# Designing a nanobody against shikimate kinase AroL

The target is shikimate kinase AroL from Fundidesulfovibrio.

Target sequence: MAVSPDKNIYLVGPRACGKTTIGRKLAQALGRPFMDLDEEFVETTGRTIADVVETEGWEGFRELETAVLAAVAETPGNVVATGGGVVLKARNRELLGGGVVVYLQADPDKVVARLMAELMPEQRPALTDLSLEDEVRKTVLEREPYYMAVAQLVAPDAPLEELTARLTQELTNWQE

Starting nanobody, numbered sequentially along the chain: EVQLVESGGGLVQAGGSLRLSCVASGITFSYPRMAWYRQPPGNERDWVATILNHFPFYADSVKGRFTVSRDNAKNTLYLQMNSLEPEDTATYYCWDSGDRIWGQGTLVTVSS

A model of the two together, with the target as the first chain:
């Protein structure tokens, strides 16, 4: 049975794990609207994330992120790409639990490759490649328990088309 | 045609209150996000408040003084403005993010 149209489908996972790209394709395949929580934050608060962090710190950003997520949770039927740190707050994990949570696992090497593909060649300092990989690995390890705690479907890192097809099948044949 | 019509602006002394209304016609007021913006004289349009479903969000400059609310049965968005200061002087605009349209604006002048 398909996921209830009254439930949101949330994609969680580290930065650059493909949540937005996979989310858009999954939404199209399921006939659902797509929402990106970071974009929704900007549209709803009239402020960029950078501005909020600069003026109110990370704590201020996390409080607003929770408020926006609470509002989004009341808007049914979306596929929602979330920020990589959304799972850190206990209230957010509770809100996500009202929908179906898909954890998109990230292979650190593939995440680095995706980030490097987006950079201009002269913007790739040699030393930052190792630093970036270490930073990605540290973030994944620190957050993994939180992603696993909310996840109802865990998707291994895989090519985009294969992953989208598998997730579509799982969510179309969903057992509550 | 879809239209947003603001009303309730006027001249008020500092410390006073006003309630702005924005009535939507030709659309369903079921879009999840509606907002208030304001444009001080000679300045850019600034965000004031948003309501997403029933959750309000406010700019720091108005938090605790302004309250946004909506009545879907009347297709109306409200902005209750209390403890007004001269810096609140602006033309206030209603924004419908669903249809991406602005109202015509209503002028609020706060005298010191």
């Amino acid at each position: 049975m398909a996921v209830s149209p009254d439930k949101n489908i949330y994609l969680v996972g580290p930065r650059a794990c493909g949540k937005t790209t996979i989310g858009r394709k999954l939404a199209q395949a399921l006939g659902r609207p797509f929402m990106d929580l970071d974009e929704e934050f900007v549209e709803t608060t009239g402020r960029t994330i950078a501005d909020v962090v600069e003026t109110e710190g990370w704590e201020g950003f996390r409080e607003l992120e929770t408020a926006v997520l609470a509002a989004v949770a009341e808007t049914p039927g979306n596929v929602v790409a979330t920020g990589g740190g959304v799972v850190l707050k206990a209230r957010n994990r509770e809100l996500l639990g009202g929908g179906v949570v898909v954890y998109l696992q990230a292979d650190p090497d593939k995440v680095v490759a995706r980030l490097m593909a987006e950079l201009m060649p002269e913007q790739r300092p040699a030393l930052t490649d190792l630093s970036l990989e270490d930073e990605v690995r540290k973030t994944v390890l620190e957050r993994e328990p939180y992603y696993m705690a909310v996840a109802q479907l865990v998707a291994p890192d895989a090519p985009l088309e294969e992953l989208t097809a598998r997730l579509t099948q799982e969510l179309t044949n969903w057992q509550e | 045609e879809v239209q947003l019509v603001e009303s309730g602006g006027g001249l008020v002394q500092a410390g006073g209150s006003l309630r702005l209304s924005c009535v939507a016609s030709g659309i369903t007021f079921s879009y999840p996000r509606m907002a208030w913006y304001r444009q001080p004289p000679g300045n850019e349009r600034d965000w004031v408040a948003t309501i997403l479903n029933h959750f309000p969000f406010y700019a720091d400059s108005v938090k605790g003084r302004f309250t946004v609310s909506r009545d879907n049965a009347k297709n109306t968005l409200y902005l209750q403005m209390n403890s007004l200061e001269p810096e609140d002087t602006a033309t206030y605009y209603c924004w419908d993010s669903g249809d991406r349209i602005w109202g015509q604006g209503t002028l609020v002048t706060v005298s010191s």

All structures and outcomes here are computed predictions, and none has been confirmed by experiment.

## The binder's CDR3 and CDR2 loops

Problem: What does Ser97→Lys in CDR3 do for the starting design?

Solution: The swap is disfavored by the calculation. The model cannot place the binder reliably with either the small serine or the long, positive lysine, so no contacts explain the result. Ser97 stays.

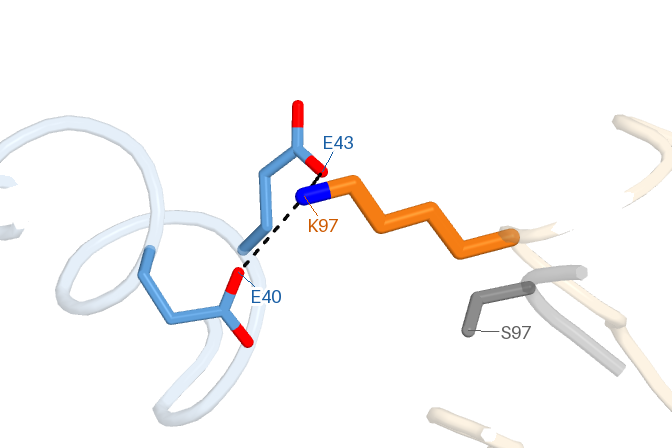
Ser97→Lys near target Glu40 and Glu43, with the old side chain gray, the new one orange and target residues blue. The close-ups each come from a single predicted structure, whose polar contacts are dashed; a bond that most other predictions lack is treated as absent in the text.

Problem: How does His54→Val + Phe57→Tyr in CDR2 compare with the starting design?

Solution: It underperforms in silico and is dropped. Position 54 trades a polar ring for a branched hydrocarbon, while the ring at 57 gains a hydroxyl. Neither design settles convincingly on the target, so the cause remains unknown.

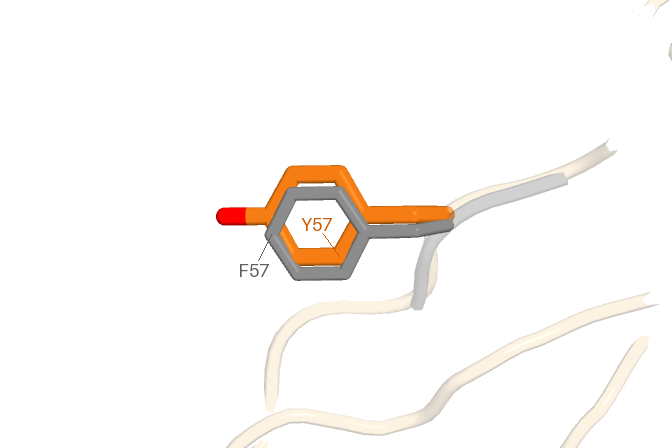
Phe57→Tyr, with the old binder laid onto the new pose and no target residue near enough to draw.

Problem: What follows from Asn53→Pro, also in CDR2?

Solution: The variant is less likely to bind, by the model. Proline restricts the backbone and removes a side chain that can form hydrogen bonds, but without a dependable placement before or after, neither effect can be tied to the outcome. The starting design stands.

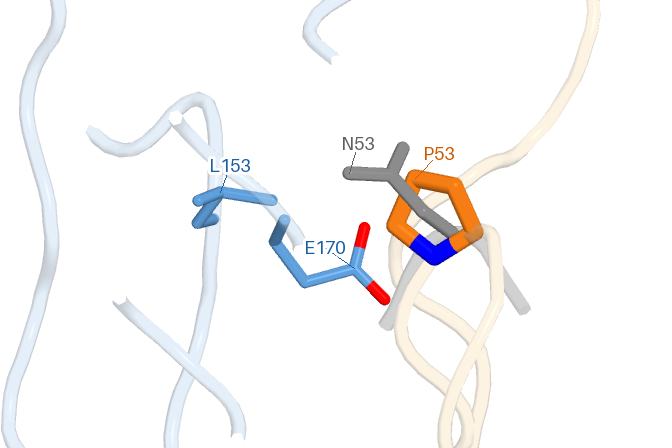
Asn53→Pro, with the old binder laid onto the new pose and target Leu153 and Glu170 drawn.

Problem: How does the same loop respond to Leu52→Phe + Phe55→Tyr?

Solution: The modelled interface improves greatly, and the binder now has a well-defined position on the target. Phe52 rests against target Thr44, Ala71 and Val72. Tyr55 lies over target Ala70, Ala71 and Glu74, and hydrogen-bonds to that glutamate.

Small side chains on a helix leave room for a broad ring, which probably suits Phe52, and tyrosine adds a hydroxyl that can donate to a carboxylate. The swaps arrive together, so neither earns the credit alone. Both are carried into the best design so far.

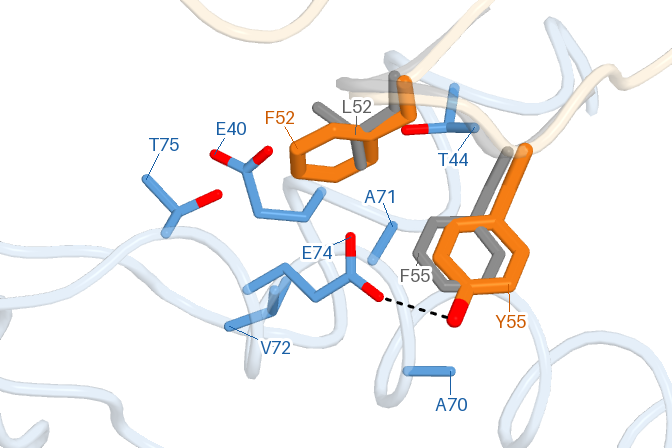
Leu52→Phe + Phe55→Tyr among target Glu40, Thr44, Ala70, Ala71, Val72, Glu74 and Thr75.

## Along CDR1 and CDR2

Problem: What happens when CDR1 takes Tyr31→Val + Arg33→Tyr?

Solution: This is expected to be a much weaker binder than the best design so far. Tyr31 has no lasting contact with the target, but Arg33 forms a salt bridge with target Glu40 and leans on Glu43 and Thr44. After the swaps, the binder's placement becomes uncertain. Replacing a flexible, positive side chain with a rigid ring beside these glutamates is the likelier cause, though the round does not isolate it. Neither swap is kept.

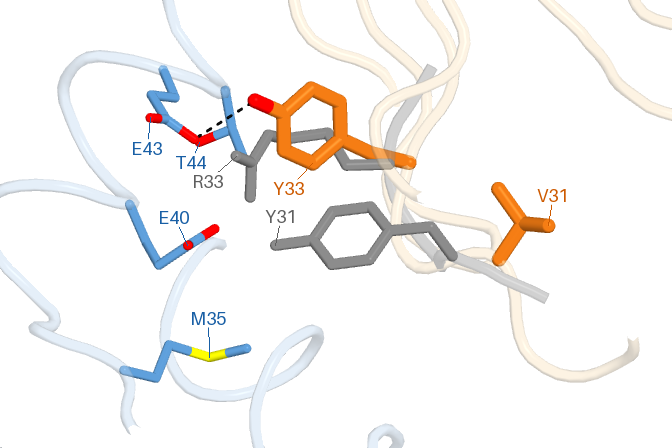
Tyr31→Val + Arg33→Tyr, shown with target Met35, Glu40, Glu43 and Thr44.

Problem: What is the effect of Pro56→Thr in CDR2?

Solution: The calculation favors it, and Thr56 joins the best design so far. Neither residue makes steady contact with the target, yet binder Arg33 gains a hydrogen bond to target Thr44. Releasing proline's backbone constraint may let the loops settle differently, an indirect effect that the contacts cannot establish.

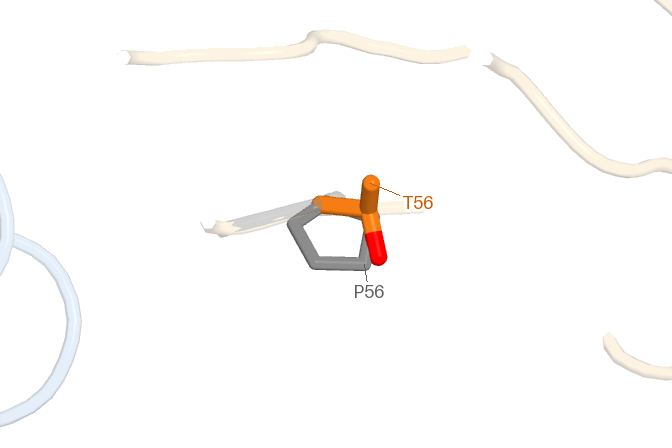
Pro56→Thr, with no target residue close enough to be shown.

Problem: How does the design fare with His54→Ser?

Solution: It outperforms the best design so far in silico, and Ser54 is carried forward. His54 already hydrogen-bonds to target Glu74; serine preserves that interaction and adds a backbone hydrogen bond to the same residue. Binder Asn53 also comes to rest against Glu74, while binder Tyr55 gives up its hydrogen bond there. A smaller polar side chain plausibly lets the loop fit more closely around the glutamate.

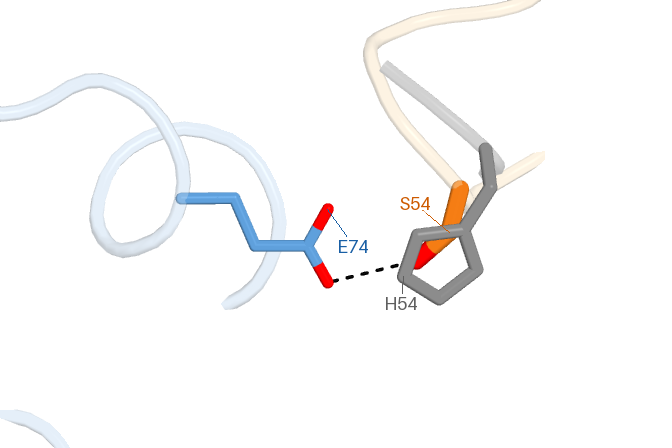
His54→Ser beside target Glu74.

## Pairs of positions across the CDRs

Problem: What comes of Arg33→Thr + Ser97→Arg, which removes an arginine from CDR1 and adds one to CDR3?

Solution: The modelled interface deteriorates, and the pair is set aside. Thr33 makes no stable contact, so Arg33's salt bridge to target Glu40, its packing against Glu43 and Thr44, and its hydrogen bond to Thr44 all go. Where Ser97 only grazes target Glu43, Arg97 lies against it and forms salt bridges with Glu40 and Glu43. Binder Arg100 also gains a salt bridge to target Glu39.

The new charge pairs apparently do not make up for what is lost. This suggests that reaching Glu40 and Thr44 from position 33 matters more than simply matching charges.

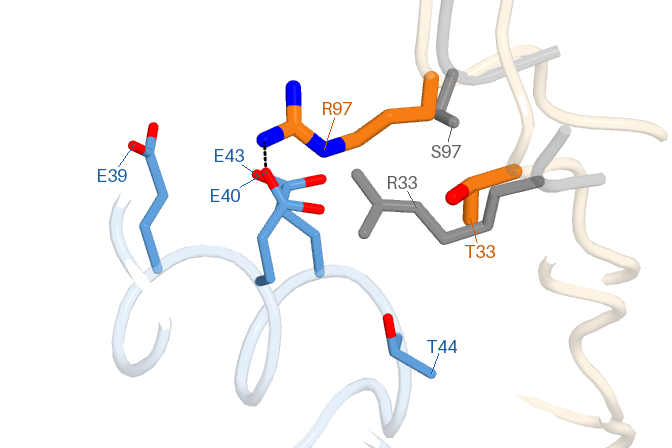
Arg33→Thr + Ser97→Arg with target Glu39, Glu40, Glu43 and Thr44.

Problem: Where does Arg33→Tyr + Phe52→Tyr lead?

Solution: By the model, the variant is far less likely to bind, and it is discarded. Arg33's links to target Glu40, Glu43 and Thr44, and Phe52's seat on Thr44, Ala71 and Val72, give way to a complex the model cannot define. A hydroxyl at 52 may be costly on that largely nonpolar patch. However, Tyr33 has already appeared in a steep decline and could account for this one too.

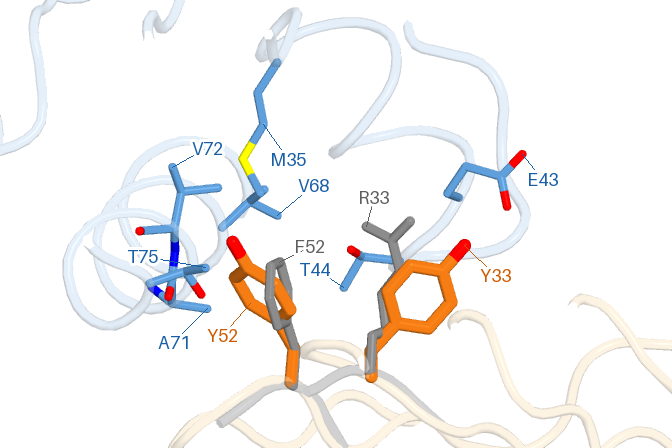
Arg33→Tyr + Phe52→Tyr laid onto the earlier design's pose, with target Met35, Glu43, Thr44, Val68, Ala71, Val72 and Thr75.

Problem: What does the model make of Ser54→Leu + Arg100→Tyr?

Solution: The pair is strongly disfavored by the calculation and is not kept. Ser54 hydrogen-bonds to target Glu74 and Arg100 forms a salt bridge with target Glu43, whereas neither replacement holds any contact. Binder Arg33 also loses its hydrogen bond to target Thr44. Leucine's side chain cannot donate a hydrogen bond and tyrosine lacks a positive charge, so either swap, or both, may be responsible.

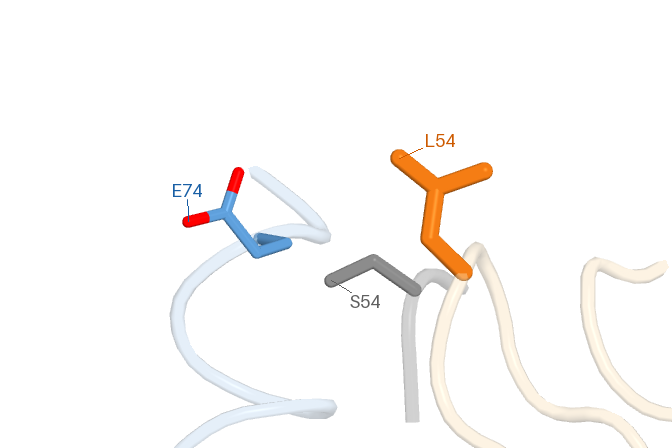
Ser54→Leu, shown with target Glu74.

Problem: How does Tyr31→His + Arg33→Asn compare with the best design so far?

Solution: The two perform about equally in silico, so the swaps are not adopted. Position 31 still has no steady partner. Asn33 lacks arginine's salt bridge and packing, but hydrogen-bonds to target Glu40 and Thr44. Meanwhile binder Phe52 gains contact with Glu40, and binder Trp95 and Ser97 form hydrogen bonds to target Glu43. A charge at 33 thus seems dispensable when a polar side chain still reaches Glu40 and Thr44 and its neighbors add contacts.

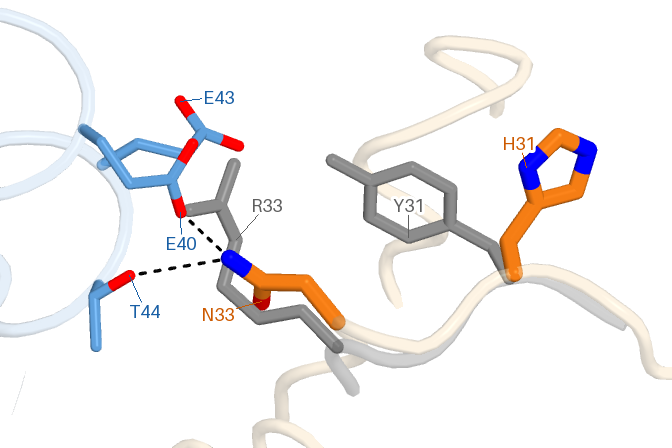
Tyr31→His + Arg33→Asn with target Glu40, Glu43 and Thr44.

Problem: What results from Tyr31→Pro + Ser97→Phe?

Solution: Predicted binding is essentially unchanged, and the best design so far stays. Proline at 31, like tyrosine, does not engage the target. Phe97 lies against target Glu43, which serine only brushes. The extra packing seems to add little, although opposing effects of the two swaps could be cancelling.

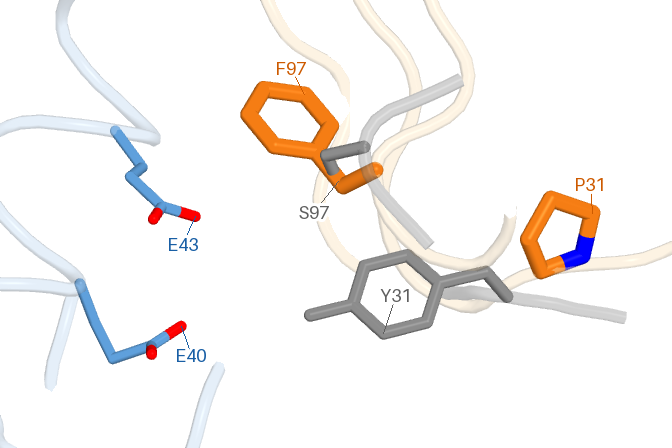
Tyr31→Pro + Ser97→Phe with target Glu40 and Glu43.

Problem: What about Pro32→Tyr + Thr50→Tyr, spanning CDR1 and CDR2?

Solution: The design underperforms by a wide margin in silico and is dropped. Pro32 only skims target Thr75, but Thr50 sits against target Thr44 and hydrogen-bonds to its backbone. With the tyrosines, no reliable binding position emerges. A bulky ring probably cannot fit where threonine approaches the target so closely, though losing Pro32 may also reshape CDR1.

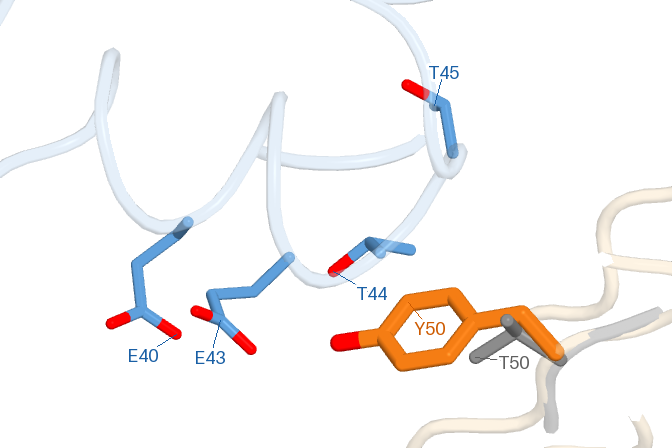
Thr50→Tyr laid onto the earlier design's pose, with target Glu40, Glu43, Thr44 and Thr45.

## Individual side chains in CDR3 and CDR2

Problem: What does Ser97→Lys do when made in the best design so far?

Solution: As in the first round, the result is expected to be a weaker binder, and serine is retained. Lys97 packs against target Glu43, which Ser97 scarcely reaches, but forms no salt bridge despite the opposite charges. The contacts do not explain the decline.

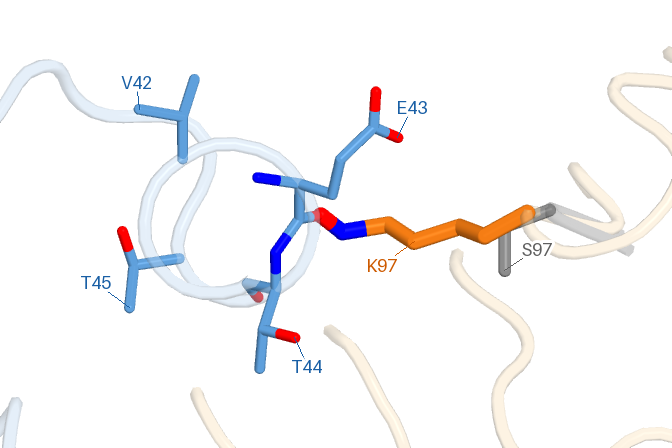
Ser97→Lys near target Val42, Glu43, Thr44 and Thr45.

Problem: How does Phe57→Thr affect the interface?

Solution: The modelled interface deteriorates sharply, so Phe57 stays. Its ring covers target Thr44, Ala67 and Val68, and with threonine the model can no longer place the binder with confidence. Because this swap stands alone, the loss belongs to position 57. A short polar side chain is presumably unable to span that mostly nonpolar surface.

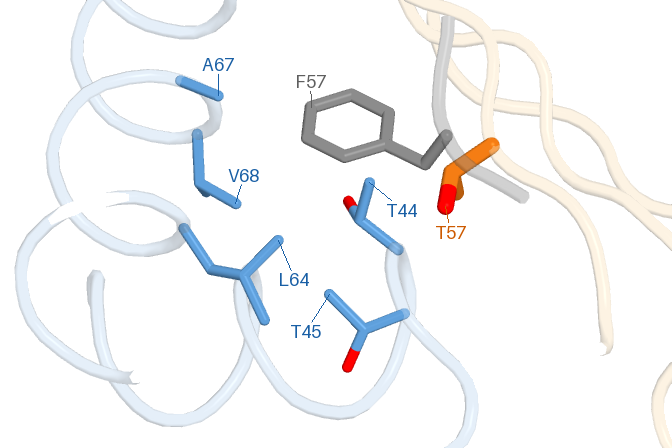
Phe57→Thr with target Thr44, Thr45, Leu64, Ala67 and Val68.

Problem: What happens with Tyr55→His?

Solution: The calculation has no clear preference, and Tyr55 is retained. Both rings lie on target Ala70 and Ala71. Tyrosine also packs against target Glu74, whereas histidine hydrogen-bonds to it. The exchange appears roughly even, suggesting that either ring with a polar edge can serve here.

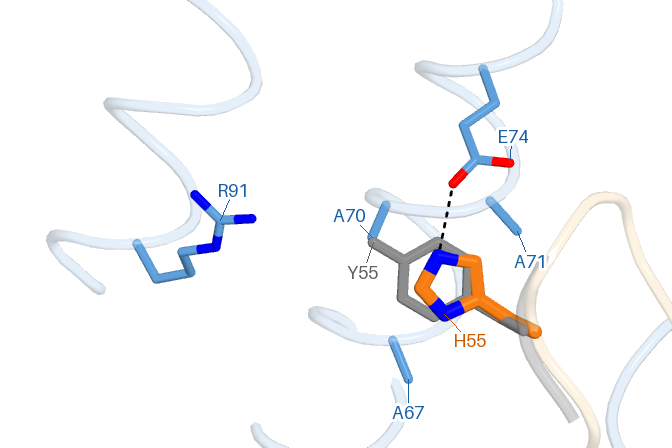
Tyr55→His with target Ala67, Ala70, Ala71, Glu74 and Arg91.

## The whole interface

The best design overall carries Leu52→Phe + His54→Ser + Phe55→Tyr + Pro56→Thr. It far outperforms the starting design in silico, and its interface is predicted with confidence.

Final sequence: EVQLVESGGGLVQAGGSLRLSCVASGITFSYPRMAWYRQPPGNERDWVATIFNSYTFYADSVKGRFTVSRDNAKNTLYLQMNSLEPEDTATYYCWDSGDRIWGQGTLVTVSS

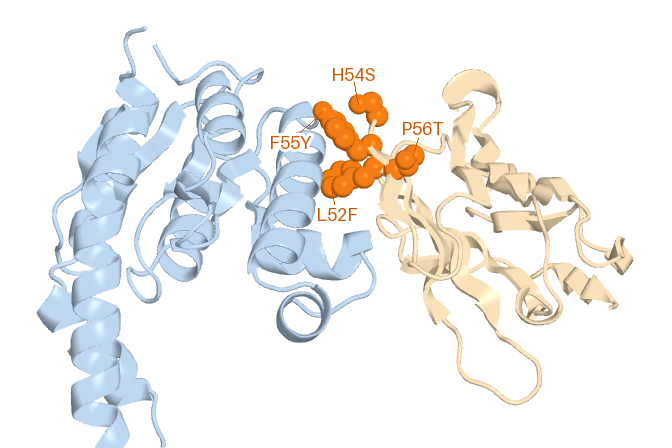
The whole final complex, with the target pale blue, the binder pale orange and side chains that differ from the start as orange spheres.

On this target, the predictions favor aromatic rings over a helical patch of small side chains, with polar partners for the surrounding glutamates. Binder Phe52 and Phe57 cover target Thr44, Ala67, Val68, Ala71 and Val72, while tyrosine or histidine at 55 covers Ala70 and Ala71. The binder's compact Thr50 and framework Trp47 complete the packing around target Thr44.

At target Glu74, the model prefers a small hydrogen-bonding residue at binder position 54, supported by Asn53, which also bonds to target Thr75 and the backbone of Ala71. Threonine is favored over proline at 56. Target Glu40 and Thr44 are served by arginine at binder position 33, with asparagine a possible alternative, and target Glu43 pairs with binder Arg100.

The predictions argue against threonine at 57 and lysine at 97. With less certainty, because the swaps come in pairs, they also discourage tyrosine at 33 or 50, nonpolar side chains at 54, and giving up the polar contacts of positions 33 and 100.